Engineer: The target is a GIY-YIG domain-containing protein from Paenibacillus: MEKSKRKELAYNYAHSHRPMGVYRIVNTRNDKAFVGSSLNLDGVWNKHKFMLDIGNHDNKALQADWKEYGEKAFVFEILEQIKPEEDFVAEVSELAKYRKLLPDMENKWLEQLSPYGDRGYLKKK

The starting antibody Fv is: VH: EVTLKESGPALVKPTQTLTLTCTFSGFSLGTGIMDAGWIRQPPGKALEWLANIKHLDEKYYNPSLKNRLTISKDTSKNQVVLTMTNMDPVDTATYYCARVHVGRFAVWGQGTMVTVSS VL: DIQMTQSPSSLSASVGDRVTITCLASEDIDYGLAWYQQKPGKAPKLLIYAADNLASGVPSRFSGSGSGTDYTLTISSLQPEDFATYYCQQYDSSPTTFGGGTKVEIK

Backbone model:
Amino acid sequence: MEKSKRKELAYNYAHSHRPMGVYRIVNTRNDKAFVGSSLNLDGVWNKHKFMLDIGNHDNKALQADWKEYGEKAFVFEILEQIKPEEDFVAEVSELAKYRKLLPDMENKWLEQLSPYGDRGYLKKK
Amino acid sequence: EVTLKESGPALVKPTQTLTLTCTFSGFSLGTGIMDAGWIRQPPGKALEWLANIKHLDEKYYNPSLKNRLTISKDTSKNQVVLTMTNMDPVDTATYYCARVHVGRFAVWGQGTMVTVSS
Amino acid sequence: DIQMTQSPSSLSASVGDRVTITCLASEDIDYGLAWYQQKPGKAPKLLIYAADNLASGVPSRFSGSGSGTDYTLTISSLQPEDFATYYCQQYDSSPTTFGGGTKVEIK
């Protein structure tokens, strides 16, 4: 394999393989949790932190605790990743497949973790 | 309720390898979130952390012992396994496994006493 | 590594006494501190996490306080079942480390 083709394949793999899955944000001072899912686990924590830092986060309870305890009190943990097969291709049609799967995965973790009321920042639907 | 139980040999000779198994009940390692760890306590002495394994298989070892320790999960048997090489009489202790939650040990097994002697 | 200095190493007390045990961390551990109770021949039991939160099922006579490097476990009115050895643990930085223990004995 030519060096330029090998370089292109490595670049494409690194940029097409985004970790996707379910995560939680835990307040280590009171054990309250927020559970969510994302097609881009690498970026989702930074998006939460940015919105919390500017006071514009949609979750009012999480926003209030962020202000009270500060960023250092919170940890981000991945609960489950989608492990694509070796031939995974980041086409639009493949991302749409995973977009449909994520809500079901998230609901599984919501049932196990019950991040509501005294246990967390979410509201039961 | 989740419970943990340690199993392994009660007596090990110096230089041998110790293998300890922690079996979980009331919880499935294959379908639930569970971080686990190992702690030991020599007779009449303080607690010493050995190793942790996180839900997605990230592993952490006490640096003073890291060359001797291996931690792993066997989800098919609902077990966490600790291997410790080159055992010495100073390693005589009660060995505990525990459920880890955000860095602390939330639920402990009953412990298993391991004596290292000729 | 963060060293945890626990004091006193032992104390004698009577039922009904107020008991205070301290842990001093060699560095700021930012509330990353747990307290454990251990009775002879038994596994440790988590009492307090994040410096001041009671674990599930722990009686309200137990409380934790502190910040930075200085942390305290208080038993407001000692009961017969509270005679045990108590350990602190910092879990702010790897490796996690324990204090040397405080044995609470009947006077």

Where do they meet?

Analyst: All structures and outcomes here are computed, not measured. HC and LC mark the binder's heavy and light chains, each numbered sequentially. The HC covers target strand residues E77 to L79 and helix residues W109, Q112 and L113, also reaching T28 and D31. The LC meets target R29, D31 and K72.

Engineer: What is the impact of HC G to I at position 32, with LC Y to D at 31 and N to F at 53?

Analyst: Strongly negative in the prediction. In the starting design, our incumbent, HC G32 grazes target W109 and Q112, LC Y31 rests against target R29, and LC N53 hydrogen-bonds to that arginine's backbone. Phenylalanine lacks asparagine's bonding groups, but the mutant has no reliable pose to reveal a cause.

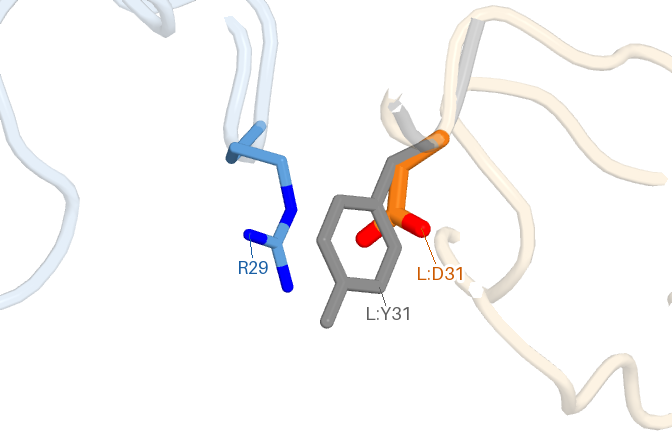
LC Y to D at 31, overlaid on the incumbent's pose, with the old side chain gray, the new orange and target R29 blue. Throughout, dashed lines are the polar contacts of just the one model drawn; some don't hold up in repeat predictions, and the text doesn't count them.

Engineer: Is HC T to Y at 31, H to L at 55 and L to Y at 56 an upgrade or a downgrade?

Analyst: A large predicted downgrade. HC T31 makes a backbone hydrogen bond to target Q112, HC H55 bonds to target L79's backbone, and HC L56 lies against target I78. The mutant's placement is uncertain, so no single replacement takes the blame.

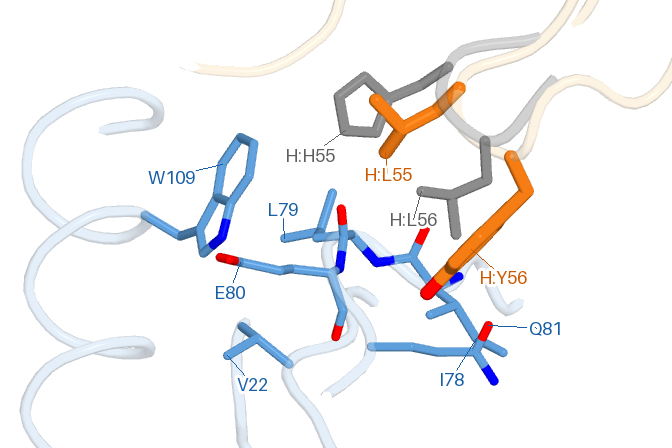
HC L to Y at 56 and H to L at 55, overlaid on the incumbent's pose near target I78 and L79.

Engineer: How do HC I to D at 33 and H to M at 101, with LC D to E at 52, alter the interaction?

Analyst: It is predicted to be greatly diminished, with no dependable pose. HC I33 nestles against target L79, W109 and L113, a hydrophobic patch where a charge is probably costly. HC H101 only brushes the target, and LC D52 has no lasting contact.

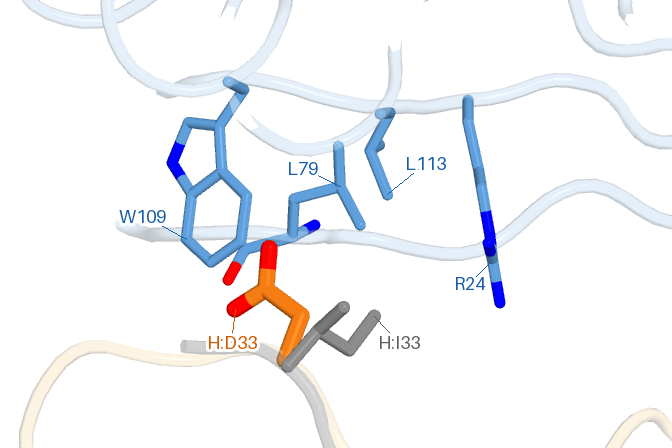
HC I to D at 33, overlaid on the incumbent's pose near target L79, W109 and L113.

Engineer: Do LC Y to Q at 31, A to D at 50 and N to E at 53 make a stronger binder?

Analyst: No, a far weaker one is predicted. All three original residues touch target R29. Acids might seem to suit an arginine, but no convincing complex emerges, suggesting charge cannot replace the existing fit.

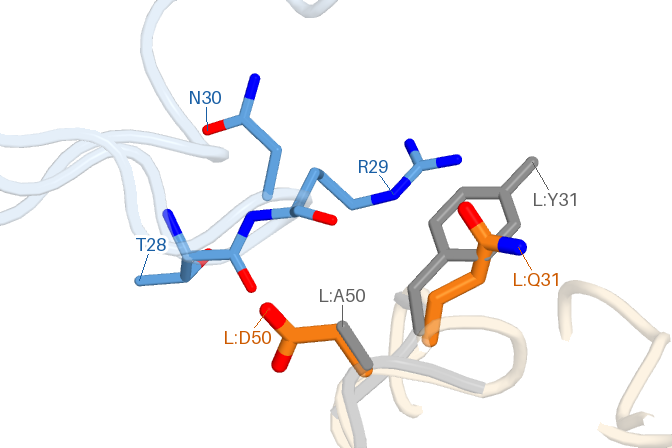
LC A to D at 50 and Y to Q at 31, overlaid on the incumbent's pose near target R29.

Engineer: Is binding better or worse with HC G to L at 32, plus LC D to I at 30 and D to E at 52?

Analyst: Neither; predicted binding is about equal, so the incumbent stays. LC E52 gains a salt bridge to target R29, LC I30 keeps the contact with target K72, and HC L32 skims target Q112. HC T31 loses its bond to Q112, perhaps cancelling the gain.

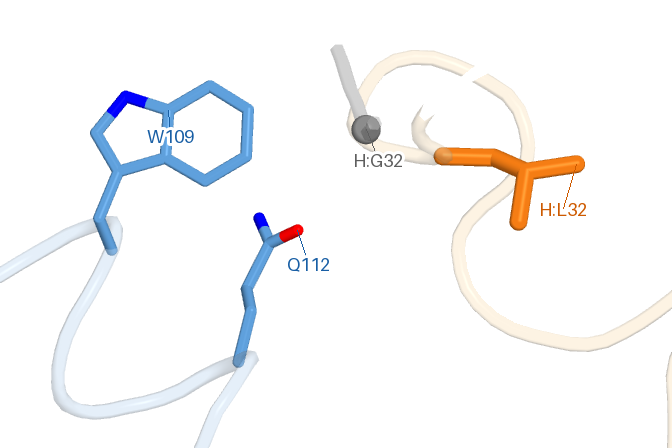
HC G to L at 32, beside target W109 and Q112.

Engineer: How would you describe the impact of LC D to S at 30, Y to N at 31 and A to T at 50?

Analyst: Very negative, the prediction says. The originals lie against target K72 and R29. Losing the tyrosine ring may matter, but the mutant cannot be placed reliably.

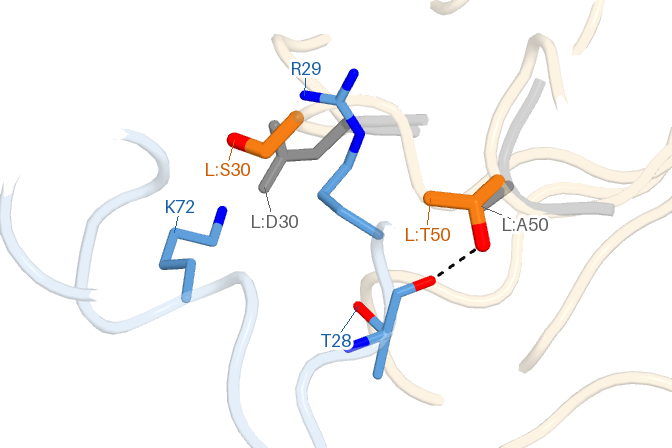
LC A to T at 50 and D to S at 30, with target T28, R29 and K72.

Engineer: Upgrade or downgrade for HC L to W at 56 alone?

Analyst: A steep predicted downgrade. Leucine fits against target I78, whereas tryptophan leaves no trustworthy pose. The larger ring probably lacks room.

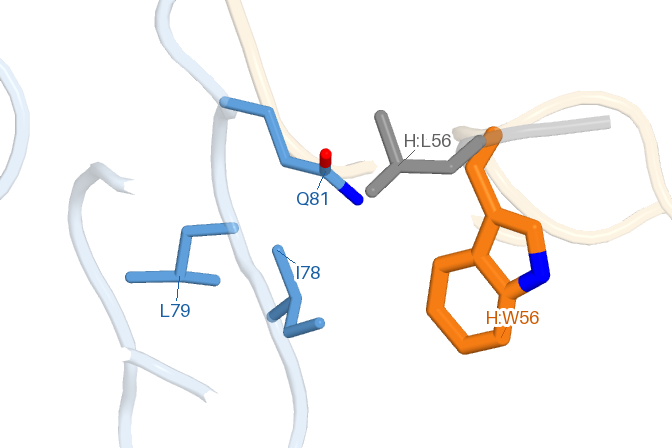
HC L to W at 56, near target I78, L79 and Q81.

Engineer: State how HC I to L at 33 and K to R at 54, with LC D to L at 30, alter the interaction.

Analyst: The modelled interaction is sharply diminished. The originals meet the target's hydrophobic patch, E77 and K72, respectively. Both HC replacements keep their chemistry but change shape; without a settled pose, the contacts offer no explanation.

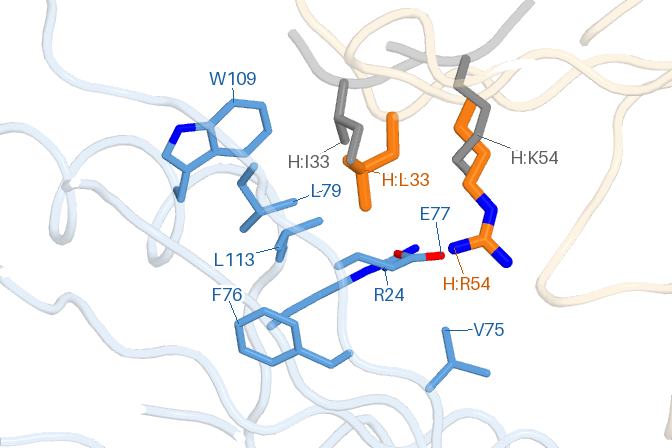
HC I to L at 33 and K to R at 54, near target E77, L79 and W109.

Engineer: Is the mutant with LC D to Y at 30 a stronger binder?

Analyst: Yes, it is predicted to be stronger and becomes the incumbent. Tyrosine still lies against target K72, which gains a salt bridge with LC D92. The ring may support lysine's hydrocarbon stem and position its charged tip.

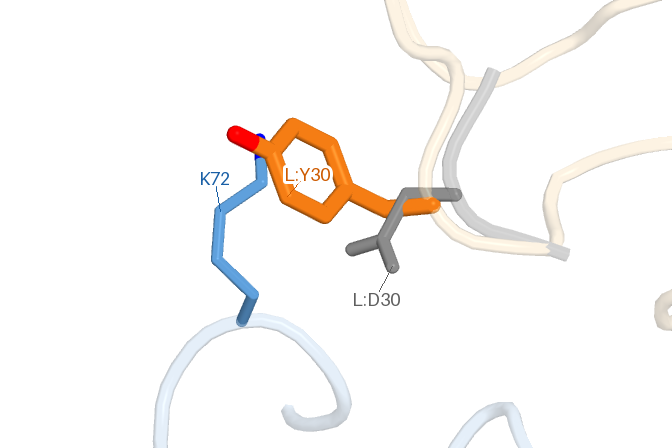
LC D to Y at 30, beside target K72.

Engineer: Better or worse with HC G to Y at 30, E to Q at 58 and V to I at 102?

Analyst: Better, by prediction, and all three carry forward. HC V102 touches target T28; the longer isoleucine also reaches V26 and V75. The other positions make no steady contact before or after, so added hydrophobic packing is a plausible cause, though not an isolated one.

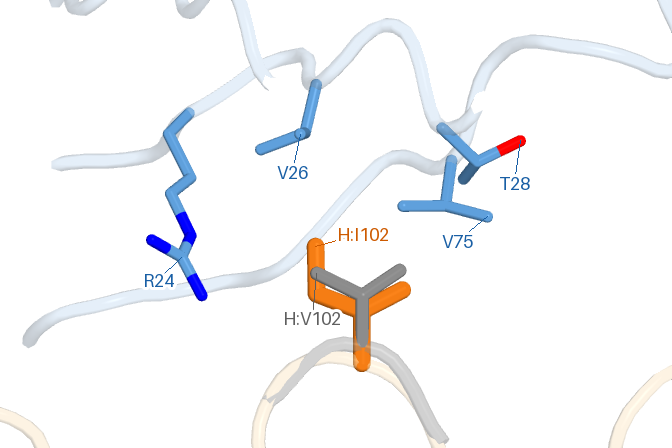
HC V to I at 102, with target V26, T28 and V75.

Engineer: What is the effect of HC G to S at 32, with LC Y to R at 30 and Y to V at 49?

Analyst: Heavily negative for predicted binding. Arginine could repel target K72, valine removes the ring lying against target D31, and serine adds bulk near target Q112. With the pose unresolved, these remain guesses.

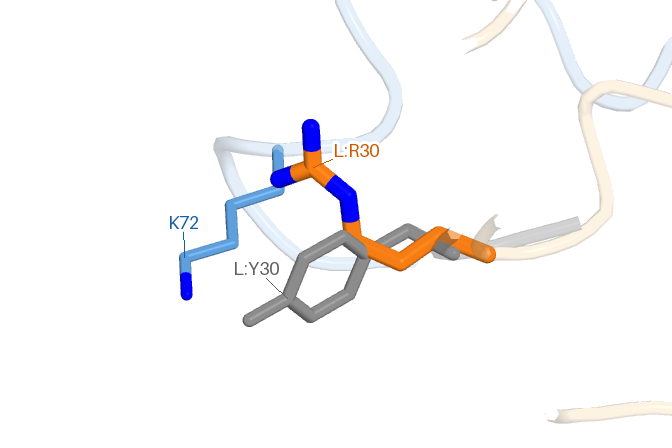
LC Y to R at 30, beside target K72.

Engineer: Is LC Y to R at 31 an upgrade or a downgrade?

Analyst: A major computed downgrade. Tyrosine's packing against target R29 gives way to two neighbouring positive charges, which presumably repel.

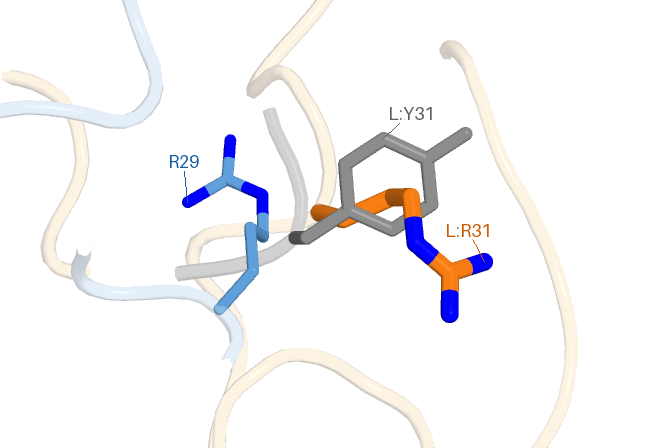
LC Y to R at 31, beside target R29.

Engineer: How does LC Y to G at 31 alter the interaction?

Analyst: It is expected to be much diminished. Glycine loses the contact with target R29 without adding charge, which suggests the ring itself matters.

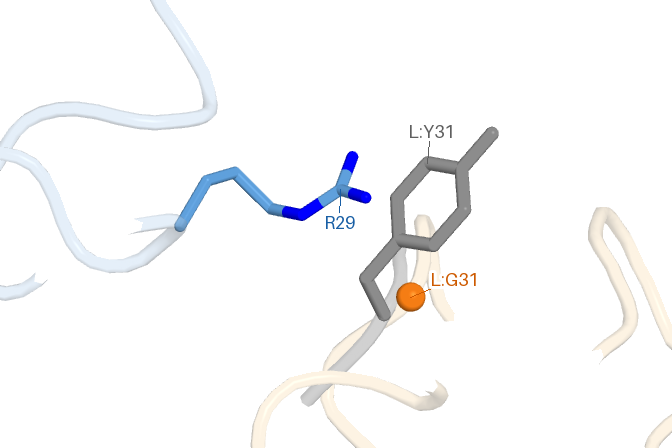
LC Y to G at 31, beside target R29.

Engineer: Does HC I to G at 33, with LC Y to S at 31 and A to W at 50, bind more strongly?

Analyst: No, predicted binding is far weaker, with no clear pose. HC I33's packing against target R24 and the hydrophobic patch is removed, as is LC Y31's ring. Tryptophan may also crowd target T28 and R29, which alanine only grazes.

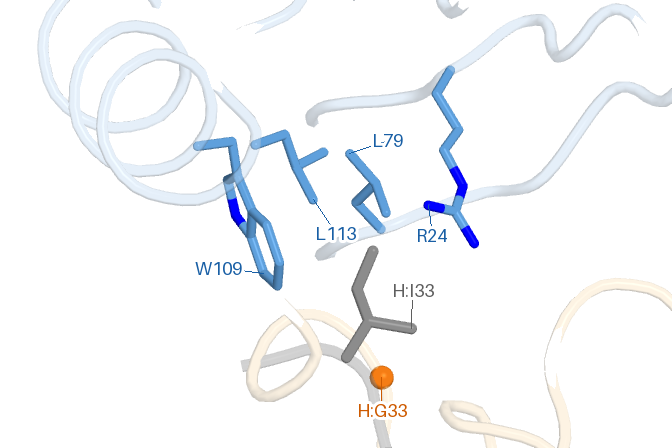
HC I to G at 33, with target R24, L79, W109 and L113.

Engineer: Tell me whether HC I to P at 33, A to V at 36 and K to D at 54 leave binding better or worse.

Analyst: Better in the prediction, giving a new incumbent. HC P33 retains target L79 and W109 but not R24 or L113. HC D54 forfeits the salt bridge to target E77, HC H55 loses its bond to target L79, and HC position 36 stays out of contact. However, HC Y30 now bonds backbone to backbone with target Q112 and leans on S114 and R119. Proline may reshape the loop, though its contribution is not isolated.

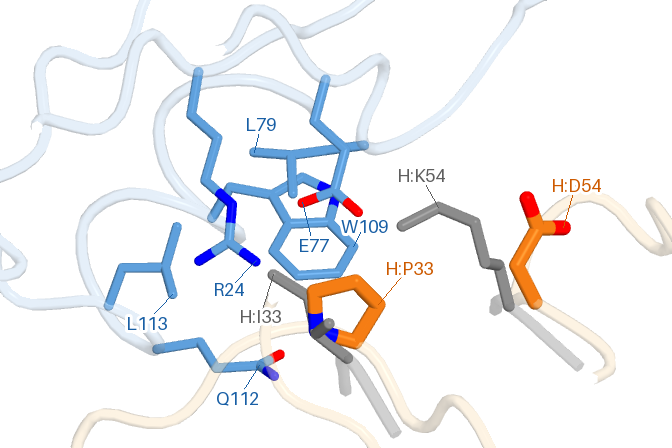
HC I to P at 33 and K to D at 54, near target E77, L79 and W109.

Engineer: What is the impact of HC T to E at 31 and G to P at 32, with LC Y to R at 49?

Analyst: Negative, as modelled. HC E31 adds contact with target Q112, and LC R49 trades a hydrogen bond for a salt bridge to target D31. But HC positions 30 and 32 lose their backbone bonds to Q112, and HC I102 loses target V26, apparently outweighing those gains.

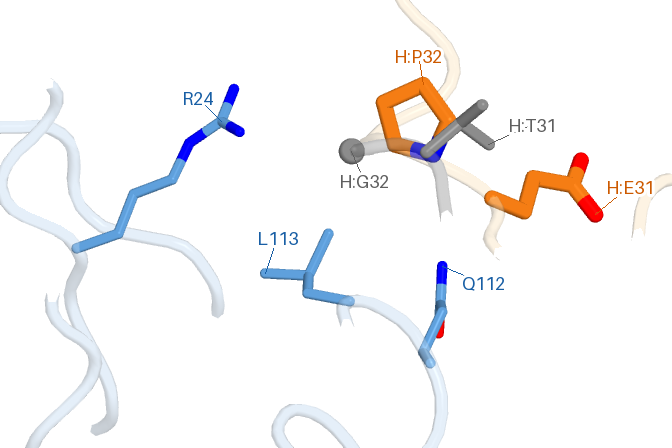
HC T to E at 31 and G to P at 32, near target R24, Q112 and L113.

Engineer: Which design comes out best?

Analyst: The incumbent, with a confident pose and far better predicted binding than the start: VH: EVTLKESGPALVKPTQTLTLTCTFSGFSLYTGPMDVGWIRQPPGKALEWLANIDHLDQKYYNPSLKNRLTISKDTSKNQVVLTMTNMDPVDTATYYCARVHIGRFAVWGQGTMVTVSS VL: DIQMTQSPSSLSASVGDRVTITCLASEDIYYGLAWYQQKPGKAPKLLIYAADNLASGVPSRFSGSGSGTDYTLTISSLQPEDFATYYCQQYDSSPTTFGGGTKVEIK

It carries LC Y30 and HC Y30, P33, V36, D54, Q58 and I102.

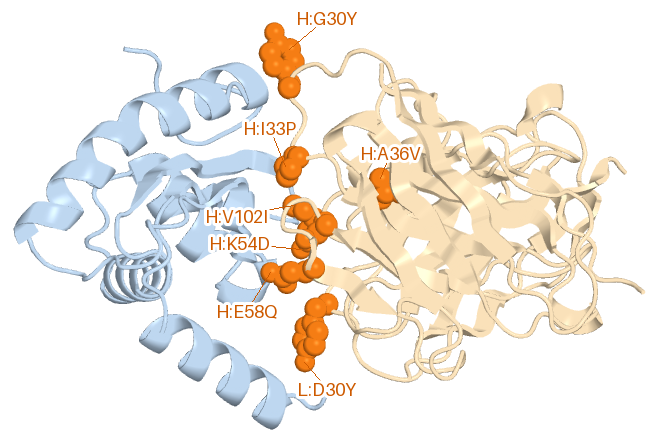
The final complex, with the target pale blue, the binder pale orange and changed side chains as orange spheres.

Engineer: What does this target want from a binder?

Analyst: The predictions favor tyrosines at LC 30 and 31 against target K72 and R29, and leucine over tryptophan at HC 56 against target I78. Combined replacements support isoleucine at HC 102 against target V26 and V75, and a loop with HC Y30 and P33 that bonds through its backbone to target Q112 while covering L79 and W109. HC R104 and LC Y49 hold target D31, and LC N53 bonds to target R29's backbone.

They disfavor losing LC Y31's ring or enlarging HC L56 and, less certainly, aspartate or glycine at HC 33 and proline at HC 32. An extra salt bridge does not appear worth the loss of backbone bonds to target Q112.